A phenylalanine lies on the face of a beta sheet, with a glutamate and an aspartate close by and helices to either side. That is our site, and it belongs to ribosome-binding factor A, a bacterial protein that helps the small ribosomal subunit mature.

Here is the target: MKPIRLARIASQLREEISRIIQFDLKDPRIGSLTVLAVEPTEDLKECKVFVSIMGDEANQRTSLRGLEAARGKIQALLSTQIQLRETPILRFELDESQQRTQAIEEKIRAARAEDELAALEREKRGTPAETEPDSDDDLATS

And here is our starting design, a minibinder of 66 residues: SEFIYLVLKFSYMFLRQYEYYKKNGVSPEEAYPYFIPYNGYLNRIKDPEKREIAKEYIYRLAKELE

Structure prediction before any mutation:
């Protein structure tokens, strides 16, 4: 399968699965769940669905079990919404951030984002592509 | 700041999905148009100029991962 088609199908799957979980299951546990990413296999027979669930570990486990119990219903609804030969078998996985020092990484990333976003704002407003100080000095000298 | 928070959440979702794209030979240029429409954090940035800056930041981040 062409990579661009796989990306399009993955995007469609993420949207439709998110919509089904949020609106069609009517399960109060699901209201705190976000679909972060989907990973269909190239043959589209299986699809991993990574979710973020708000709450403590017990709430996350309960919600994940509810989601797994609803797999058949989710797959049936998905098959009516997409034009694939076969609906992939969904495998739900919790996206675990507590296995790593995510808070420290987020602080480092936040500092970088502030610098990069400020640089991008200057770049878009000033319209210089890649400005060296020499270029600005040349303009000032002239 | 709410702008920085939204950009970081958007970045996290993109990077998580991009791991899959990269494994399947999808370049950032190919992946980017299919990810942007489906990201609610980006749509919460009300200033259109800041929204475009956030999109550019994510595109450059994806290029860095190539």
């Amino acid at each position: 399968m062409k990579p661009i088609r796989l990306a399009r199908i993955a995007s469609q799957l993420r949207e439709e699965i998110s919509r089904i979980i949020q609106f069609d299951l009517k399960d109060p546990r699901i209201g705190s769940l976000t679909v972060l990413a989907v990973e269909p296999t190239e043959d589209l027979k299986e699809c991993k669905v990574f979710v973020s669930i708000m709450g403590d570990e017990a709430n996350q486990r309960t919600s994940l079990r509810g989601l797994e119990a609803a797999r058949g219903k989710i797959q049936a609804l998905l098959s009516t919404q997409i034009q694939l030969r076969e609906t992939p078998i969904l495998r739900f996985e919790l996206d675990e951030s507590q296995q790593r020092t995510q808070a420290i990484e987020e602080k480092i990333r936040a500092a970088r984002a502030e610098d990069e976003l400020a640089a991008l704002e200057r770049e878009k407003r000033g319209t210089p592509a890649e400005t060296e100080p020499d270029s600005d000095d040349d303009l000032a000298t002239s | 700041s709410e702008f920085i928070y939204l950009v970081l959440k958007f970045s996290y979702m993109f990077l998580r999905q991009y791991e899959y794209y990269k494994k399947n030979g999808v370049s950032p240029e190919e992946a980017y148009p299919y990810f942007i429409p489906y990201n609610g954090y980006l749509n919460r940035i009300k200033d259109p100029e800041k929204r475009e800056i956030a999109k550019e930041y994510i595109y450059r981040l994806a290029k860095e991962l190539e």

Every structure you will meet is computed, and every effect on binding comes from scoring a modelled interface, with nothing measured at the bench.

Our phenylalanine is the target's F50. The binder's first helix lays R16 against it, making salt bridges to target E39 and D95. The binder's second helix and the following loop meet the target's N-terminal helix, while its fourth runs along the target's C-terminal helix. Each round makes two swaps in the best design so far, the incumbent.

Round one tries Y12F and R60K. Y12, in the first helix, rests on target L36 and hydrogen-bonds to D95; R60, in the fourth, lies against target L120 and pairs with E123. Predicted affinity is about the same, so the incumbent stays. F12 moves over to target T101 and I104, K60 has no lasting partner, and binder E19 finds target R100. Gains may be offsetting losses.

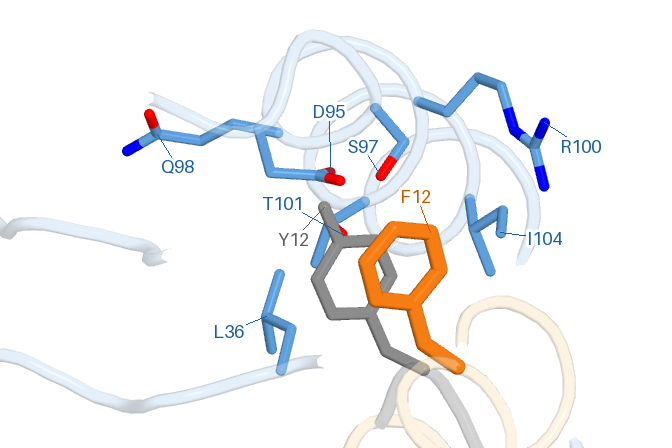
Y12F, with the old side chain in gray, the new one in orange, and target residues including L36, D95, T101 and I104 in blue. Here and below, any dashes link polar atoms that lie close in one sampled model; the text counts only contacts that most of the models share.

Round two brings Y21L and N24R, late in the first helix. Y21 touches target A7, while N24 only grazes target P3 and L6. The predicted effect is positive, and this becomes the incumbent. L21 keeps the A7 contact, and R24 settles against L6. Leucine may be enough for this small nonpolar patch, and arginine's long stem can cover more of it than asparagine, but we cannot divide the credit.

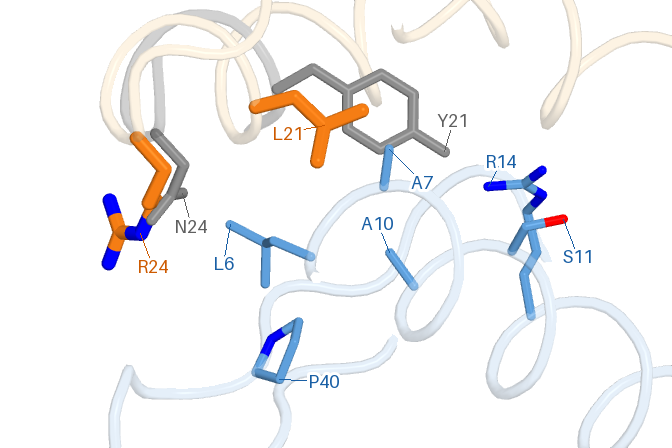
Y21L and N24R beside target L6, A7 and A10.

In round three we have M13F and K50Y. M13, in the first helix, touches target T34, and K50, in the fourth, forms a salt bridge with target E121. The pair is predicted to weaken binding and is dropped. F13 reaches both T34 and L36 on the sheet, but Y50 finds no partner, and the binder shifts, taking its E56 and R60 off target L120. Either the rigid ring at 13 or the lost charge at 50 could be responsible.

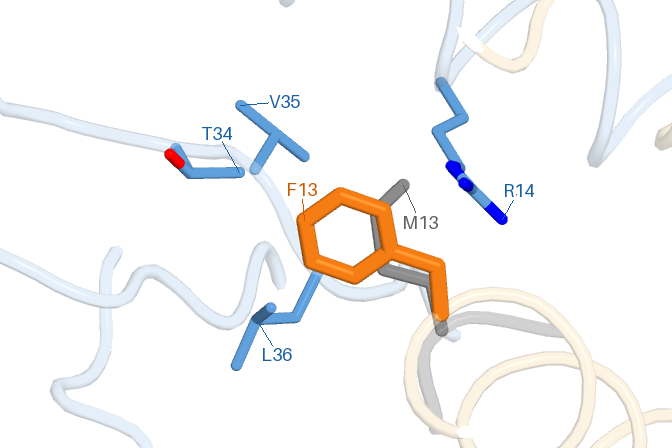
M13F near target R14, T34 and L36.

Round four is Y20F with R24M. Y20, in the first helix, lies among target L6, E39 and P40, hydrogen-bonding to the P40 backbone, and R24 leans on the same L6. The variant is inferior by the score, so we leave it. F20 keeps the ring contacts without the hydrogen bond, and M24 touches target L6 and E42. The missing hydroxyl is a plausible cause, though so is removing a positive charge near a glutamate.

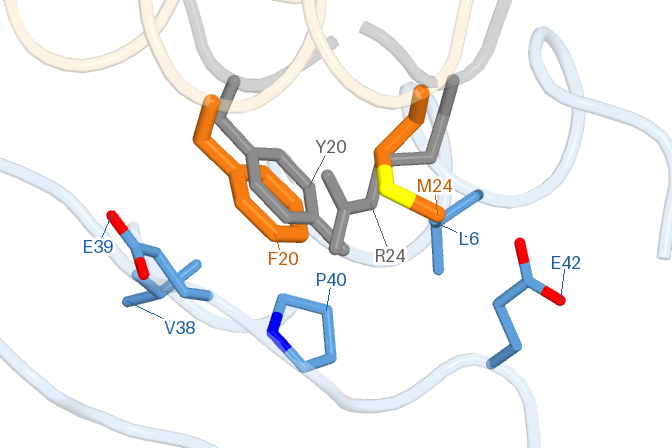
Y20F and R24M with target L6, E39, P40 and E42.

Round five combines Y12S and V26I. Y12 contacts target L36 and D95, with a hydrogen bond to the latter, and V26, in a loop, sits against target P3 and A7. Predicted affinity is far lower, and the incumbent stands. The binder can no longer be placed reliably, so we have no new contacts to read. Since phenylalanine was tolerated at 12, losing the ring may matter, but isoleucine could also crowd the loop.

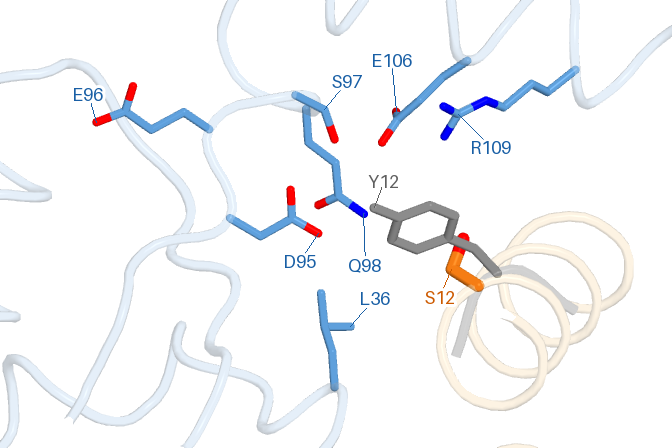
Y12S near target L36, D95, S97 and Q98.

Round six pairs Q17K with R60K. Q17, in the first helix, touches target A37 and hydrogen-bonds to R14 and the backbone of V38; R60 still meets target L120 and E123. The predicted effect is strongly negative, and neither swap is kept. No dependable binding arrangement emerges. R60K appeared in round one without evident harm, so suspicion falls on Q17K, which would put a positive charge beside the target's arginine.

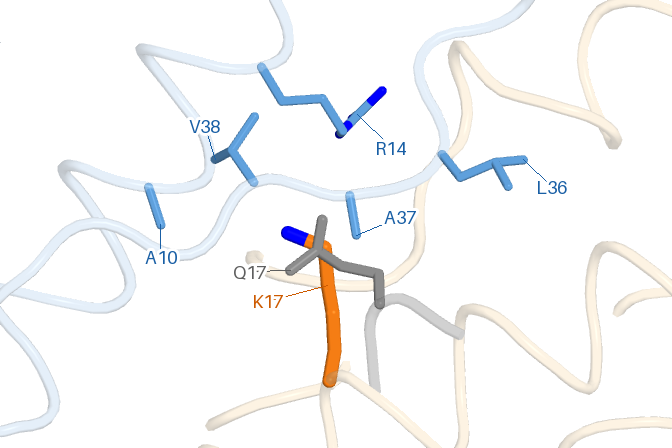
Q17K facing target R14, A37 and V38.

For round seven, take V7L and E30I. V7, in the first helix, touches target L117, and E30, in the second, touches target I4. This design is far inferior by the score and is discarded. Its position on the target is uncertain, and the contacts do not explain why these swaps cost so much.

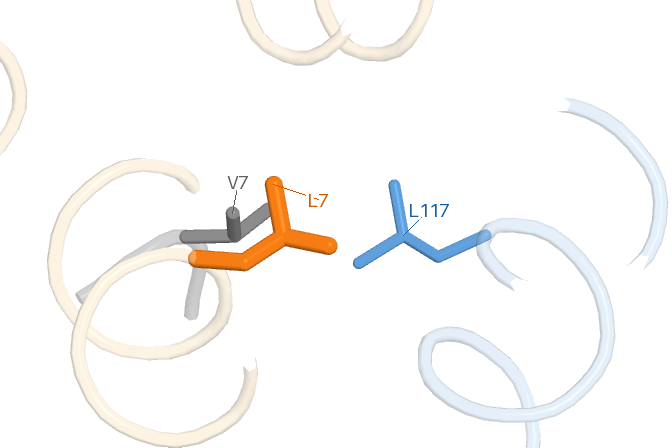
V7L beside target L117, with the variant laid onto the earlier design's pose.

Round eight introduces A31Y and Y38D. A31, in the second helix, has no regular contact with the target; Y38, in the following loop, lies on target S11 and E15 and hydrogen-bonds to that glutamate. Together they are predicted to strengthen binding, and both go forward. Yet Y31 only brushes target A7, and D38 only brushes R14 and E15. The gains appear elsewhere: binder L8 reaches target A113, K9 hydrogen-bonds to target T34, and Y57 meets target L120. The benefit may therefore be indirect, through how the binder sits.

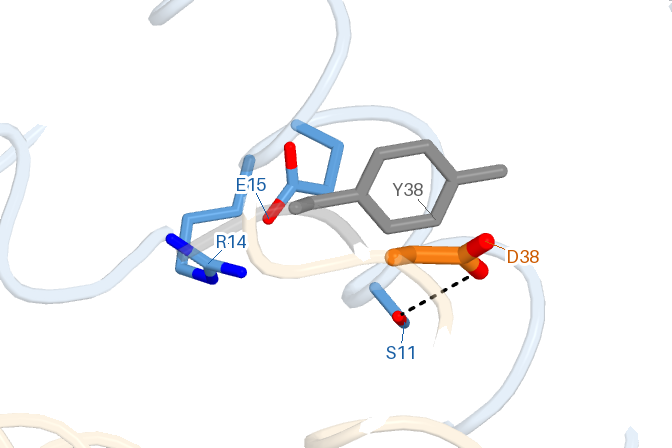
Y38D alongside target S11, R14 and E15.

Round nine tests F3Y with Y12S. F3, early in the first helix, rests on target L117, and Y12 now touches target L36, D95 and Q98, still hydrogen-bonding to D95. Predicted affinity is lower, so we keep the incumbent. Y3 holds on to L117, whereas S12 loses touch with the target. Both designs with serine at 12 have now suffered, which suggests that the position needs a large side chain to reach the sheet.

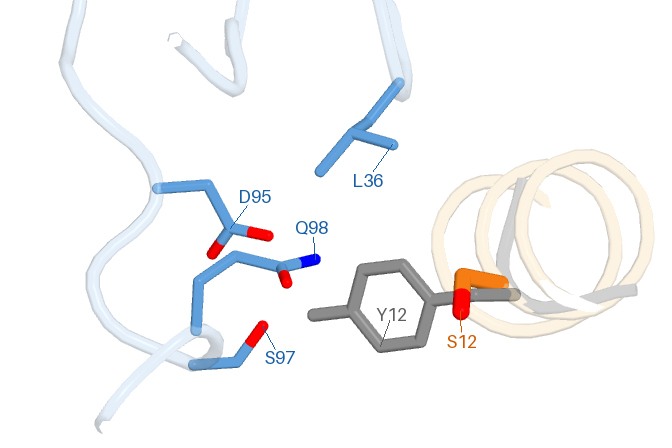
Y12S with target L36, D95, S97 and Q98.

Round ten makes the swaps P37N and D38Y. P37, ending the second helix, has no lasting target contact, and D38 skims target R14 and E15. The predicted effect is large and positive, giving us a new incumbent. N37 makes no lasting contact either, but Y38 lies on target S11 and Q12, hydrogen-bonding to Q12 and, through its own backbone, to R14. Binder Y41 gains a hydrogen bond to target S18, and R24 a salt bridge to target E42.

Notice that removing this tyrosine and restoring it have each accompanied an improvement. It returns to different neighbours and makes different contacts. Perhaps replacing the proline frees the backbone to present it better, although no variant isolates that change.

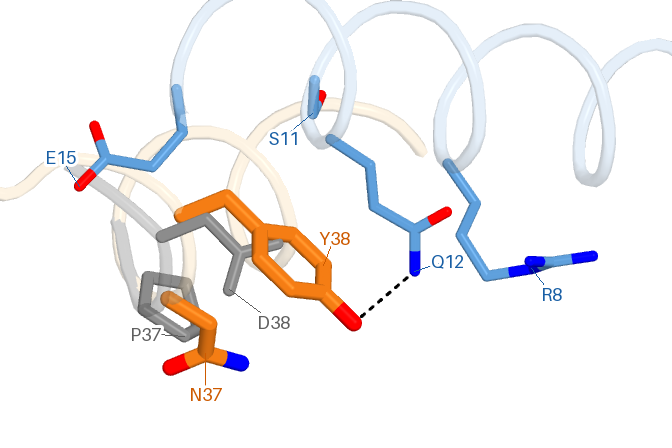
D38Y and P37N by target R8, S11, Q12 and E15.

Round eleven offers L8F and I53V, both facing the target's C-terminal helix. L8 touches target R109, A110 and A113, and I53 touches target L120 and E121. The score is essentially level, and the incumbent remains. F8 contacts target E106 and A110, while V53 keeps the partners isoleucine had. This surface seems to accept some variation in hydrophobic size.

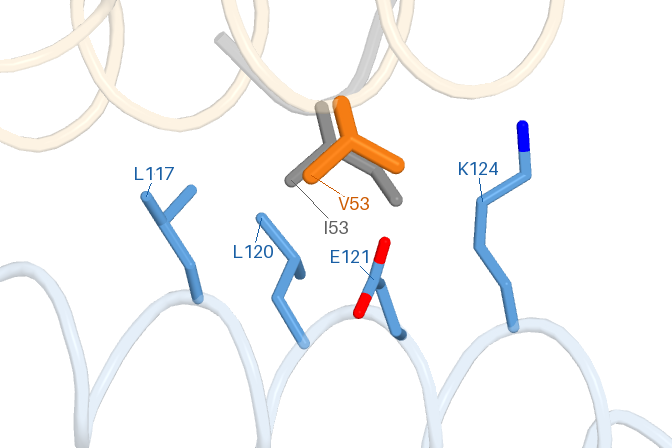
I53V against target L117, L120, E121 and K124.

In round twelve the swaps are Y38F and E56G. Y38 has its contacts with target S11, Q12 and R14, and E56, in the fourth helix, forms a salt bridge with target K124. The change is predicted to weaken binding, so it is set aside. F38 keeps everything except the hydrogen bond to Q12, and G56 no longer reaches the target. Two polar interactions go at once, and glycine also tends to loosen a helix, so several explanations remain open.

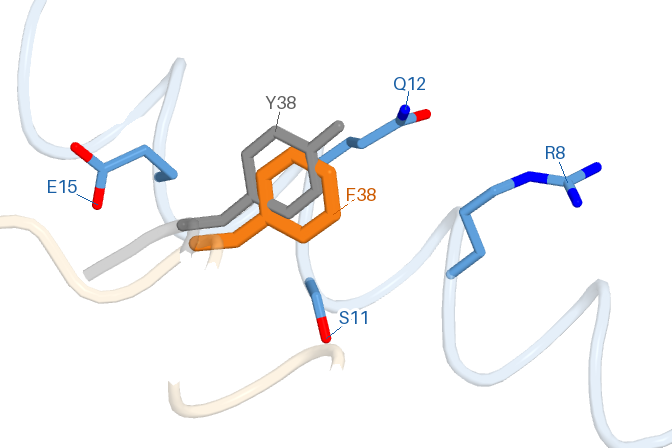
Y38F near target R8, S11, Q12 and E15.

Round thirteen takes neighbours in the fourth helix, with E56I and Y57F. E56 pairs with target K124; Y57 lies across target E116, L117 and L120 and hydrogen-bonds to E116. Predicted affinity hardly moves, and the incumbent is unchanged. I56 rests on target L120, and F57 on target A113, E116 and L117. Nonpolar contact may be replacing the polar links. It also looks less likely that the lost salt bridge alone explains round twelve.

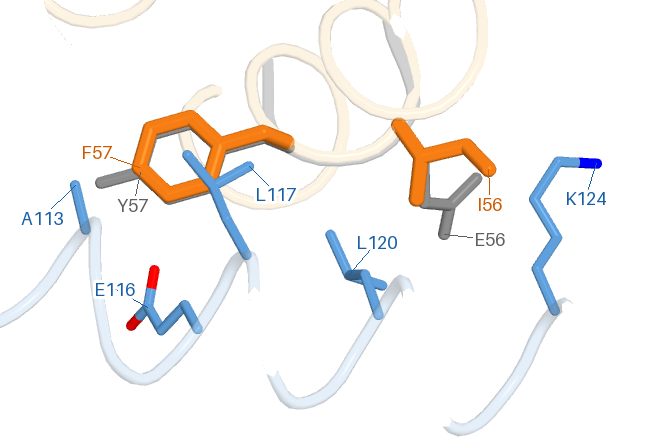
Y57F and E56I along target A113, E116, L117, L120 and K124.

Round fourteen gives us Y34F and R60Y. Y34, in the second helix, covers target I4, A7 and R8, while R60 touches target L120 and pairs with E123. The predicted effect is neutral, and we carry neither forward. F34 covers the same residues, and Y60 keeps L120 without the salt bridge. Neither the hydroxyl at 34 nor the charge at 60 appears essential.

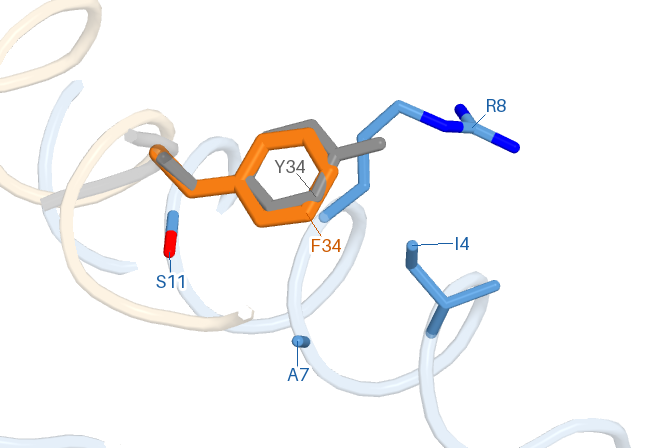
Y34F beside target I4, A7, R8 and S11.

Round fifteen puts Q17V with F35Y. Q17 touches target A37 and hydrogen-bonds to the V38 backbone, and F35, in the second helix, just grazes target S11. Predicted affinity is much lower, so the incumbent holds. The model gives no trustworthy placement. Valine's side chain cannot make glutamine's hydrogen bond, which fits the concern about position 17 from round six, though F35Y may contribute.

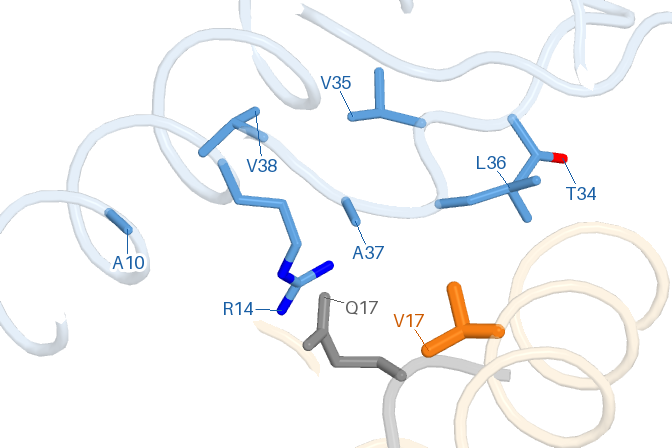
Q17V opposite target R14, L36, A37 and V38.

Round sixteen tries R16L and Y20D. R16 lies on target A37 and F50 and bridges to E39 and D95; Y20 touches target L6, E39 and P40, with its hydrogen bond to the P40 backbone. These swaps are predicted to weaken binding greatly and are rejected. The complex is too uncertain to inspect, but the chemistry suggests a reason: we remove a positive charge from an acidic patch, and trade a ring for a negative charge next to it.

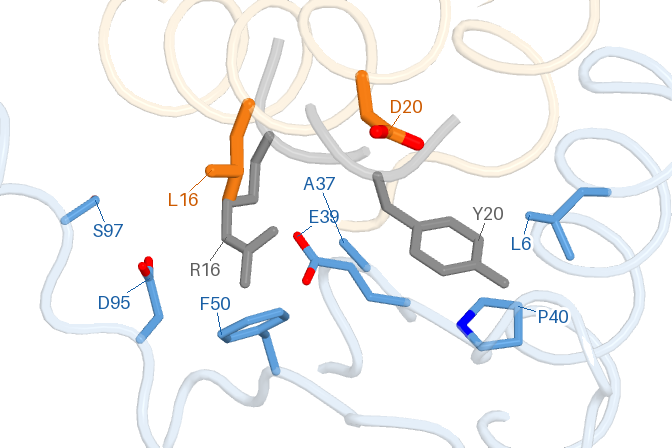
R16L and Y20D among target L6, E39, P40, F50 and D95.

Round seventeen is Y41A with I53L. Y41, in the third helix, touches target T34 and hydrogen-bonds to S18 and the V35 backbone, and I53 meets target L120 and E121. By the score it is roughly a tie, which leaves the incumbent in place. A41 loses those contacts, while L53 adds target L117. Either the tyrosine contributes less than its contacts suggest, or the leucine makes up for it.

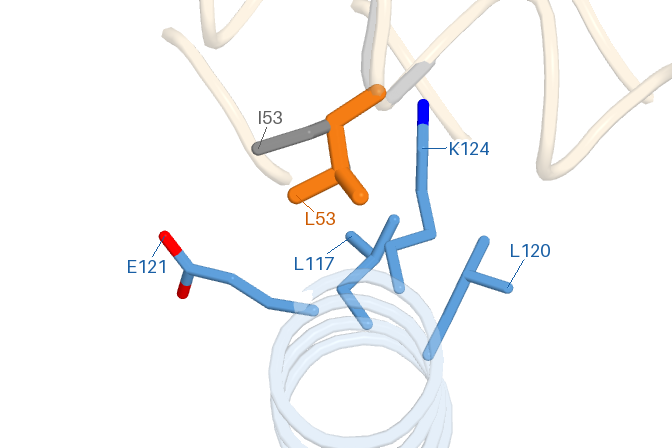
I53L next to target L117, L120, E121 and K124.

Round eighteen joins R16I and Q17Y. R16 spans target A37, F50, E39 and D95, and Q17 engages target A37 and the V38 backbone. The result is far inferior by the score and is not kept. With no reliable placement to examine, we can only infer that losing the salt bridges, fitting a bulky ring against the strand, or both, disrupts the centre of the interface.

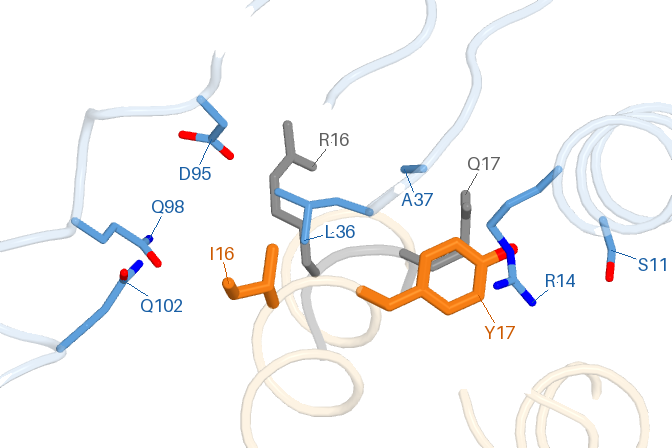
R16I and Q17Y near target R14, L36, A37 and D95.

So the best design is the one from round ten. It carries Y21L, N24R, A31Y and P37N, with tyrosine back at 38. Its modelled interface is confident, and its predicted affinity is far higher than the starting design's.

Here is its sequence: SEFIYLVLKFSYMFLRQYEYLKKRGVSPEEYYPYFINYNGYLNRIKDPEKREIAKEYIYRLAKELE

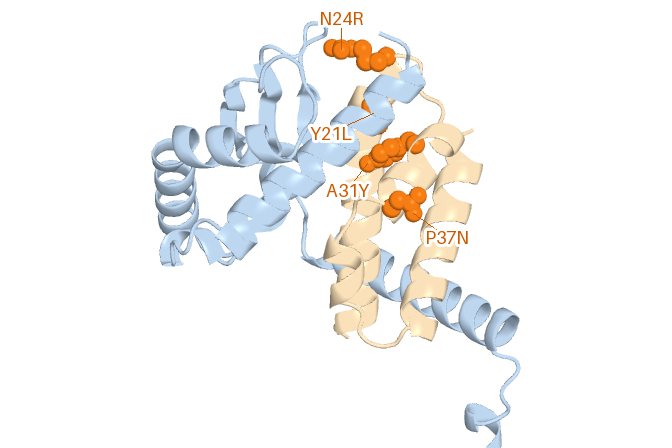
The whole final complex, with the target in pale blue, the binder in pale orange and the side chains that differ from the start as orange spheres.

What, then, does this target want? Remembering that the swaps always came in pairs, the predictions favor a first helix that matches the sheet closely: an aromatic ring at 12, arginine at 16 for target E39 and D95, glutamine at 17 for the V38 backbone, and tyrosine at 20 for the P40 backbone. Along the target's N-terminal helix, they favor leucine at 21, arginine at 24, a ring at 34, and tyrosine at 38 in the company of Y31 and N37. Against the C-terminal helix they are more permissive, accepting several ways of covering target L117 and L120 with nonpolar surface from binder positions 53, 57 and 60.

They disfavor designs that shrink 12 to serine, replace R16 or Q17, or give up the tyrosine at 20. They also counsel caution with the other swaps from losing pairs, such as leucine at 7, isoleucine at 30 and glycine at 56, whose individual effects remain unresolved.